# A minibinder against an arsenosugar biosynthesis glycosyltransferase

A histidine on an exposed strand was the landmark of this site, with several side chains of the starting binder gathered around it. The target was a TIGR04282 family arsenosugar biosynthesis glycosyltransferase from a Cyclobacteriaceae bacterium, and the binder was a helical protein of 88 residues. All structures and changes in binding were computed, not measured.

Target sequence: MRNTLIVFARKPQRGKVKTRLANTIGIEKAFSTYKQLLNNTLEIAKKAQAQLKVYWSESTNYTDGVIQKGNDLGERMYNAFVSELNGESKVCLLGSDVPYITVEIIDKSFEHLGTNDIVFGPSKDGGYYLVALKTNPPSELFLNKKWSHDKVLEEALEVCKRNNLKVHLMQTLLDIDTKEDYEEWTRS

Starting binder: SSARRRAAMREMFRTAFRAFLIIDDETMDTLDEDLDRDPERMARFRARLLRRMRLSPEGEERYRRAARDAGASDADVDAFIDFVRRNR

That histidine, His168, lay between Val167 and Leu169 on the target. The binder's first loop and helix 2 followed this strand, while helix 3 faced the target helix carrying Glu154, Leu157 and Glu158. Each variant was built on and compared with the reference, the best design up to that point.

## The strand around His168 and its flanks

The first variant combined D24M, E26N and D34Y. Binder Asp24 had hydrogen-bonded to target Asn116 and His168, Glu26 had rested against the same histidine, and Asp34 had hydrogen-bonded to target Thr172. The predicted verdict was destabilizing for binding. The variant could not be placed reliably on the target. Losing the aspartates' hydrogen bonds was a plausible cause, though no mutation was isolated.

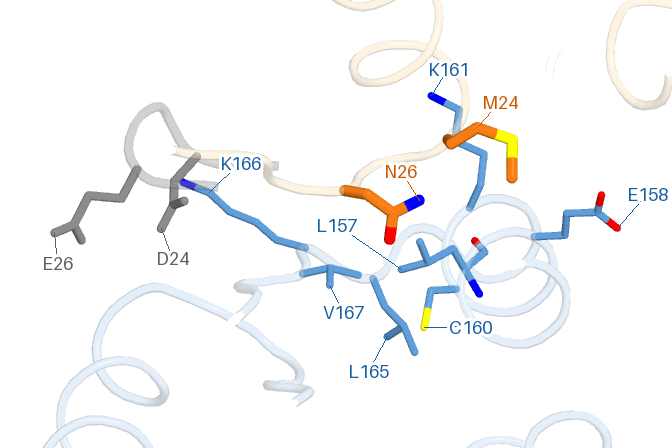
D24M and E26N are laid onto the earlier pose, with old side chains gray, new ones orange and target residues, including Lys161, Lys166 and Val167, blue. These views use one predicted model apiece and draw its polar contacts as dashes; the discussion ignores those that don't recur across predictions.

Next came I22G and I23D in the binder's loop. Ile22 had touched target Lys161, Asn164, Leu165 and Lys166 and paired its backbone with Val167, while Ile23 had grazed Lys166 and Val167. The binder bearing both was predicted to stick worse than the reference. Its pose was uncertain. Glycine removes side-chain packing and loosens a backbone, which may have undermined the pairing.

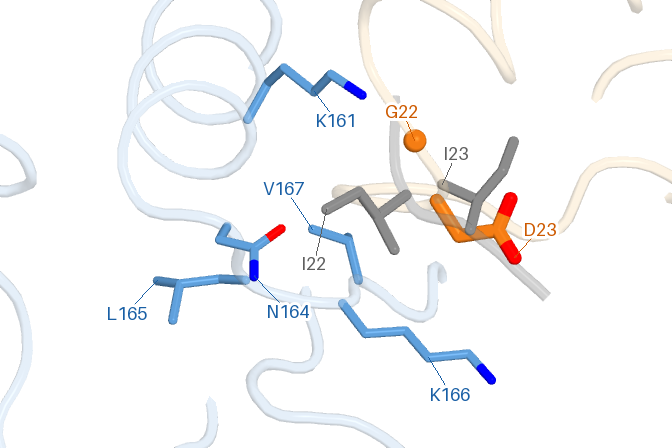
I22G and I23D are laid onto the earlier pose beside target Lys161 and Asn164 through Val167.

E26K and F45L altered binder Glu26, beside target His168, and Phe45, which had leaned on target Glu154 and Leu157. Following these mutations, the modelled complex was less stable. No dependable pose emerged, so either the reversed charge or the missing aromatic ring could have been responsible.

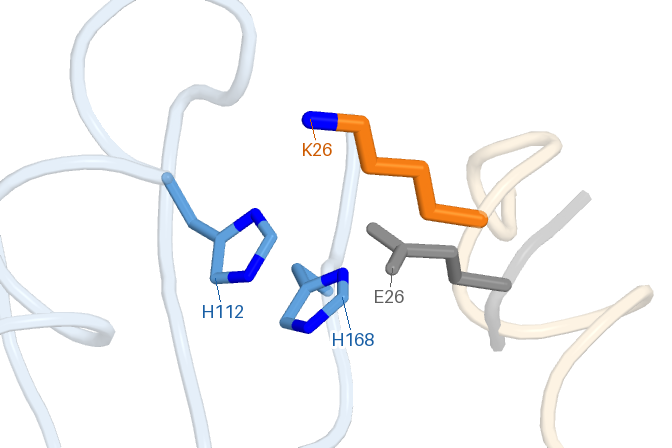
E26K is shown with target His112 and His168.

A19E, L21E and R44T came together. Binder Ala19 had made a backbone hydrogen bond to target Lys161, Leu21 had contacted target Leu157, and Arg44 had just reached target Asp150. The computed effect on binding was destabilizing, and the binder's position became uncertain. A carboxylate facing Leu157 would be a poor replacement for leucine, but that was only one possible cause.

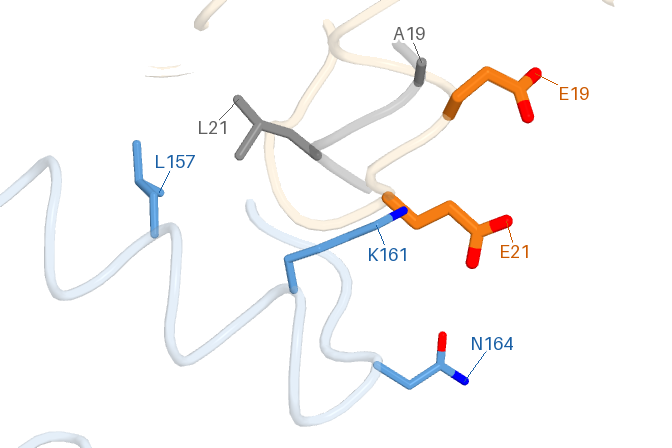
L21E and A19E are laid onto the earlier pose near target Leu157, Lys161 and Asn164.

E26D shortened the binder's acidic side chain at target His168, and R51G removed a helix 3 arginine with no persistent target contact. This binder was expected to stick better than the reference, and took its place. Asp26 now lay against target His112, while Gly51 had no steady partner. Binder Asp24 gained packing with target Asn116, and Thr30 with target Met170 and Gln171, although some contacts to target Leu165, Leu157 and Glu154 disappeared. The binder seemed to have reseated itself, through either mutation or both.

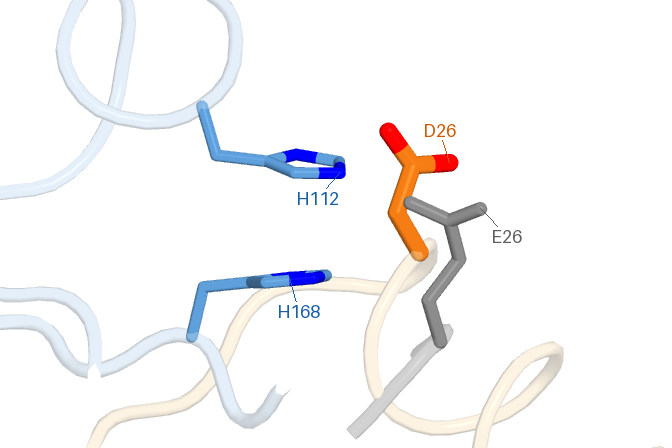
E26D is shown with target His112 and His168.

## The hydrophobic contacts and the helices behind them

The next variant carried L21F, I22G and F45R. In the reference, binder Leu21 met target Leu157, Ile22 lay along target Asn164, Lys166 and Val167, and Phe45 now covered target Pro122, Ser123, Lys124 and Thr172. After these mutations, the complex was predicted to be far less stable. It had no well-defined pose. Both variants containing Gly22 had now fared badly, though an arginine near target Lys124 could also have been repelled.

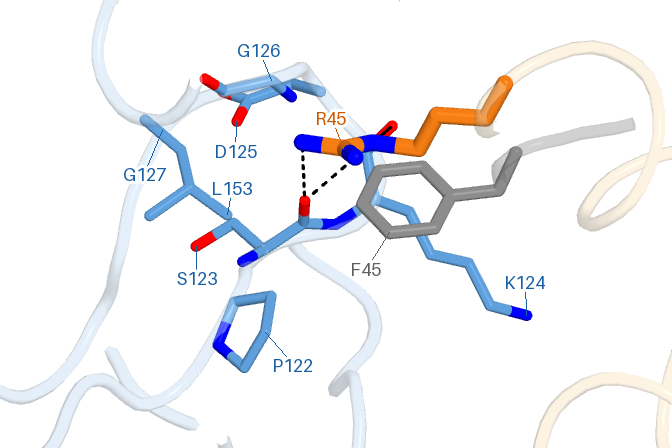
F45R is shown with target Pro122 through Gly127 and Leu153.

T15I and D82A changed binder residues in helices 1 and 5, neither in steady contact with the target. The pair was predicted to stabilize binding and was carried forward. The new side chains also stayed off the interface, but binder Thr30 and Arg37 gained hydrogen bonds to the target backbone at Leu169 and Thr172, respectively, and Thr30 left Gln171. Better helix formation might have contributed, as the effect appeared indirect.

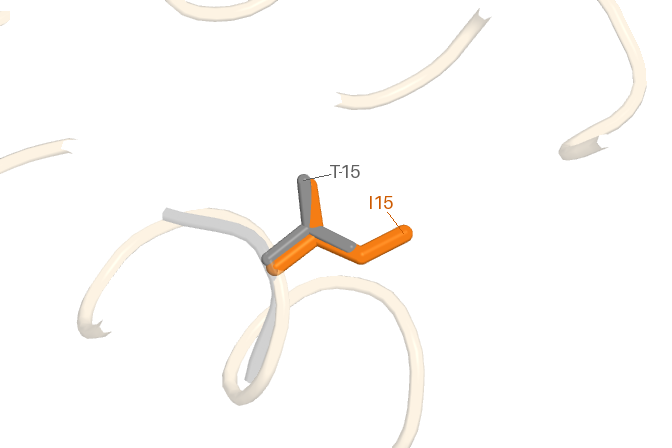
T15I is shown with no target residue close enough to draw.

## The Met170 to Thr172 stretch

T30V stood alone. Binder Thr30 had touched target Met170 and hydrogen-bonded to the backbone of Leu169. The binder bearing valine was predicted to hold on better and became the reference. Val30 gave up the hydrogen bond and nestled against target Met170 and Gln171. Valine has nearly threonine's shape with a methyl for the hydroxyl, so nonpolar packing apparently repaid the lost bond in this background.

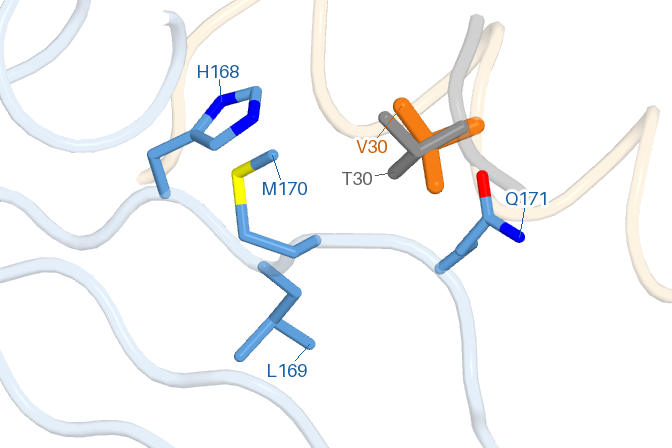
T30V is shown against target His168, Leu169, Met170 and Gln171.

V30L enlarged that same residue at target Met170 and Gln171, while F45E replaced the binder's ring on target Pro122 and Thr172. With both in place, the computed complex was far less stable. Leu30 kept valine's partners, but Glu45 moved to target Lys124. Binder Asp34 lost its hold on target Gln171 and Thr172, while Arg52 gained a salt bridge to target Glu155. Uncovering the proline was a likely cost, although the longer leucine may also have displaced helix 2.

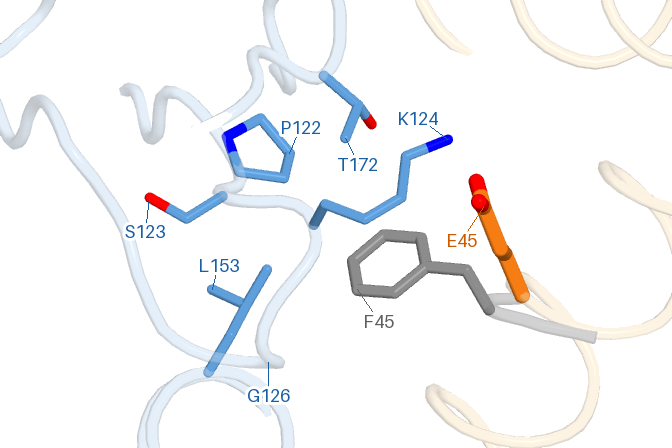
F45E is shown with target residues including Pro122, Lys124 and Thr172.

T27S, D38N and R46Y followed. Binder Thr27 had hydrogen-bonded to target His168 and the Leu169 backbone and pressed against that leucine, whereas Asp38 and Arg46 had no regular partners. The predicted verdict was stabilizing, and all three were kept. Ser27 preserved the hydrogen bonds, and binder Ile23 shifted from target Val167 to take over the packing on Leu169. Asn38 brushed target Lys124, Tyr46 brushed target Thr172, and binder Arg52 gained a salt bridge to target Glu155. The hydroxyl at position 27 seemed sufficient, but the gain could not be assigned to one mutation.

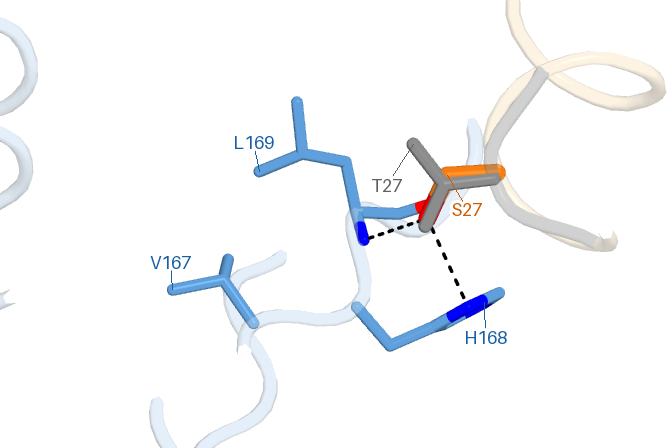
T27S is shown beside target Val167, His168 and Leu169.

F13L was paired with V30T. Binder Phe13 had no lasting target contact, and Val30 sat on target Met170 and Gln171. This binder was expected to stick about as well as the reference, which stayed unchanged. Leu13 remained off the interface, while Thr30 kept the packing and regained its bond to the target's Leu169 backbone. Binder Arg52 also approached the like-charged target Lys151, so small gains and costs may have cancelled.

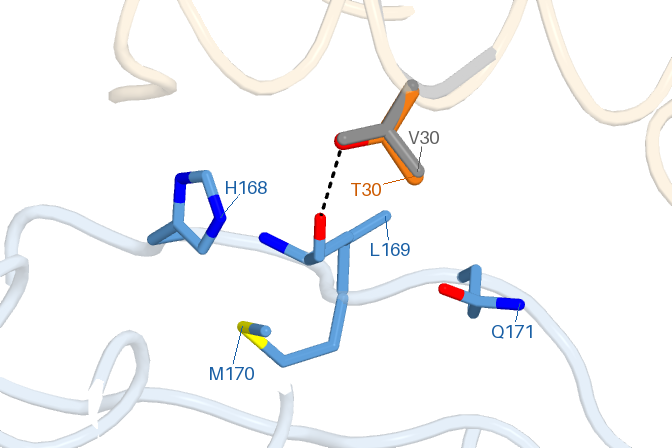
V30T is shown with target His168 through Gln171.

V30T was then made by itself, again replacing the valine on target Met170 and Gln171. Following this reversal, the modelled complex was about equally stable, and valine stayed. Thr30 touched the same residues without the hydrogen bond. Binder Asp34 gained contact with target Gln171, while Arg52 lost target Glu154 and Glu155. Valine's earlier advantage thus seemed to depend on the surrounding sequence, which now included Ser27 one turn away.

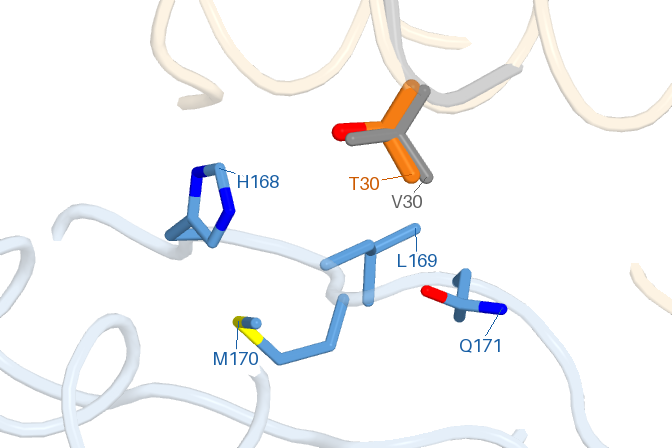
V30T alone is shown beside target His168, Leu169, Met170 and Gln171.

## Helix 3 and the surface from Pro122 to Lys161

L49F changed a binder leucine that sat against target Leu153, Glu154 and Leu157. It was predicted to be strongly destabilizing for binding. Phe49 retained only Leu153, and new contacts from binder Phe45 to target Ser123 and from Tyr46 to target Thr172 did not compensate. Because this mutation came alone, it showed that hydrophobicity was not enough here. The rigid ring probably could not fit where the branched leucine had.

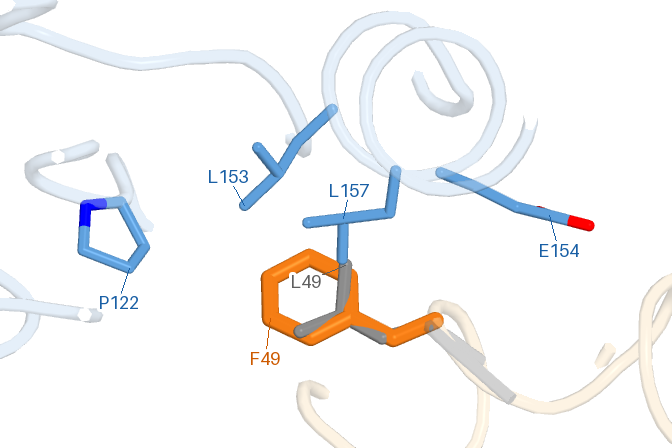
L49F is shown among target Pro122, Leu153, Glu154 and Leu157.

Y46S and L49R replaced the binder tyrosine that skimmed target Thr172 and the same leucine on target Leu153, Glu154 and Leu157. The binder bearing them was predicted to stick worse than the reference. Ser46 had no steady contact. Arg49 lay along target Pro122 and Leu153 and hydrogen-bonded to Thr172, while binder Phe45 came off the proline. Both replacements for Leu49 had abandoned target Glu154 and Leu157, suggesting that leucine's fit there mattered.

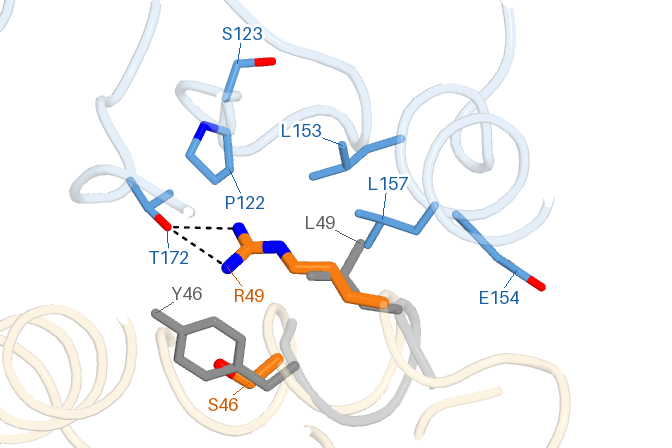
L49R and Y46S are shown with target residues including Pro122, Leu153, Leu157 and Thr172.

Another variant combined D29E, V30T and M42A. Binder Asp29 had no consistent partner, Val30 met target Met170 and Gln171, and Met42 rested on target Thr172. After these mutations, the computed complex was less stable. Glu29 stayed free and Thr30 kept the packing, but Ala42 no longer reached the target. Since V30T alone had been neutral, shortening the methionine was the likeliest cause, though D29E was not excluded.

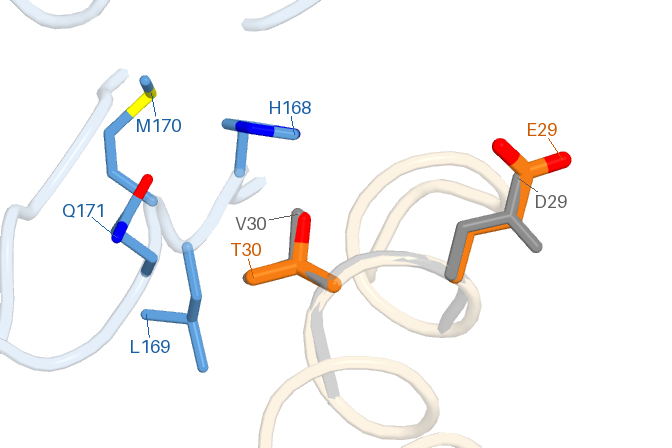
V30T and D29E are shown with target His168 through Gln171.

R54L replaced a binder arginine in helix 3 that had no sustained contact with the target. The predicted effect was stabilizing, and the variant became the reference. Leu54 made no steady contact either, yet binder Phe20, Leu21 and Met53 all closed onto target Lys161, while Asp24 lost some packing with target Asn116. The leucine may have adjusted how the binder's helices sat together, bringing nonpolar groups against the lysine's long hydrocarbon stem.

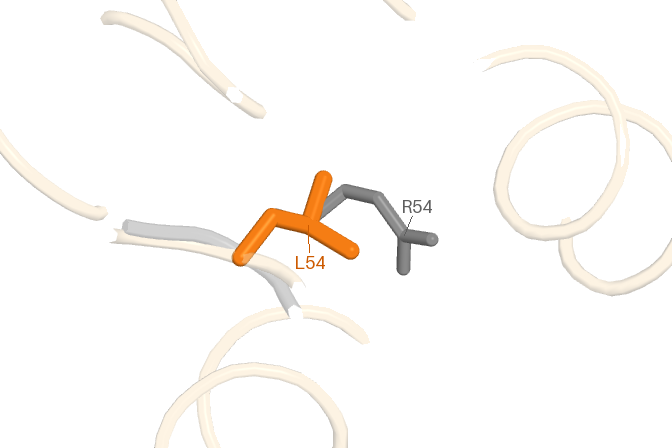
R54L is shown with no target residue near enough to draw.

F20Y, L21R and R52N addressed the same target helix. Binder Phe20 had touched target Lys161, Leu21 had touched both Leu157 and Lys161, and Arg52 had lain across target Glu154 and Glu158, forming a salt bridge with the latter. This binder was expected to stick far worse than the reference. Tyr20 only grazed the lysine, Arg21 had no stable partner, and Asn52 kept just the backbone hydrogen bond to Glu154. Binder Ile22 also lost its packing and its pairing with target Val167. Release of the loop and loss of the salt bridge probably both contributed.

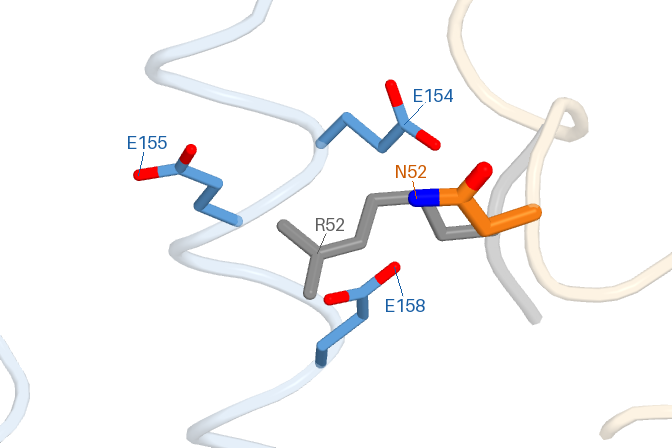
R52N is shown with target Glu154, Glu155 and Glu158.

## The whole interface

The best design was the R54L variant, which also carried T15I, E26D, T27S, T30V, D38N, R46Y, R51G and D82A. It was predicted to bind far better than the start, with a confidently modelled interface.

Final binder: SSARRRAAMREMFRIAFRAFLIIDDDSMDVLDEDLDRNPERMARFYARLLGRMLLSPEGEERYRRAARDAGASDADVDAFIAFVRRNR

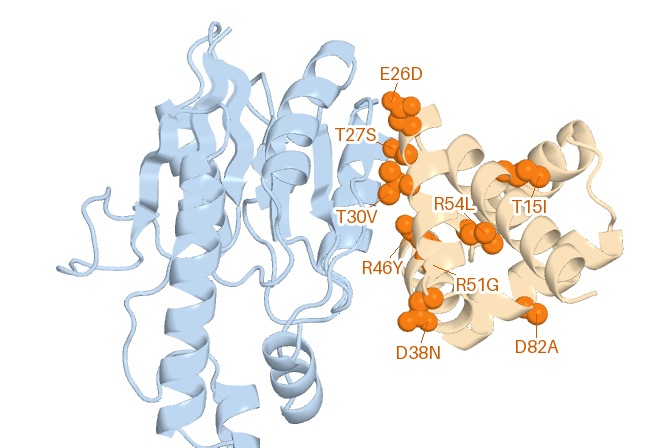
The final complex is shown with the target pale blue, the binder pale orange and side chains that differ from the start as orange spheres.

Along the target strand, the predictions favored backbone pairing from binder Ile22 and Asp24 to Val167, with short polar side chains at 24 and 27 hydrogen-bonding to His168. Helix 2 was best served by an aspartate at 26 beside target His112, a compact valine or threonine at 30 against target Met170 and Gln171, and an aspartate at 34 bonding to target Thr172.

Beside the strand, they favored closely fitted nonpolar groups: binder Leu49 on target Leu153 and Leu157, Phe45 on target Pro122, Met42 on target Thr172, and Phe20, Leu21 and Met53 around target Lys161. Binder Arg52 supplied the countercharge to target Glu158, and positions outside the interface, such as 54, also improved predicted binding. The clearest thing to avoid was phenylalanine at binder position 49. On the evidence of combined mutations, the predictions also disfavored glycine at 22, removal of the aspartates at 24 and 34, and charged side chains at 21, 45 or 49.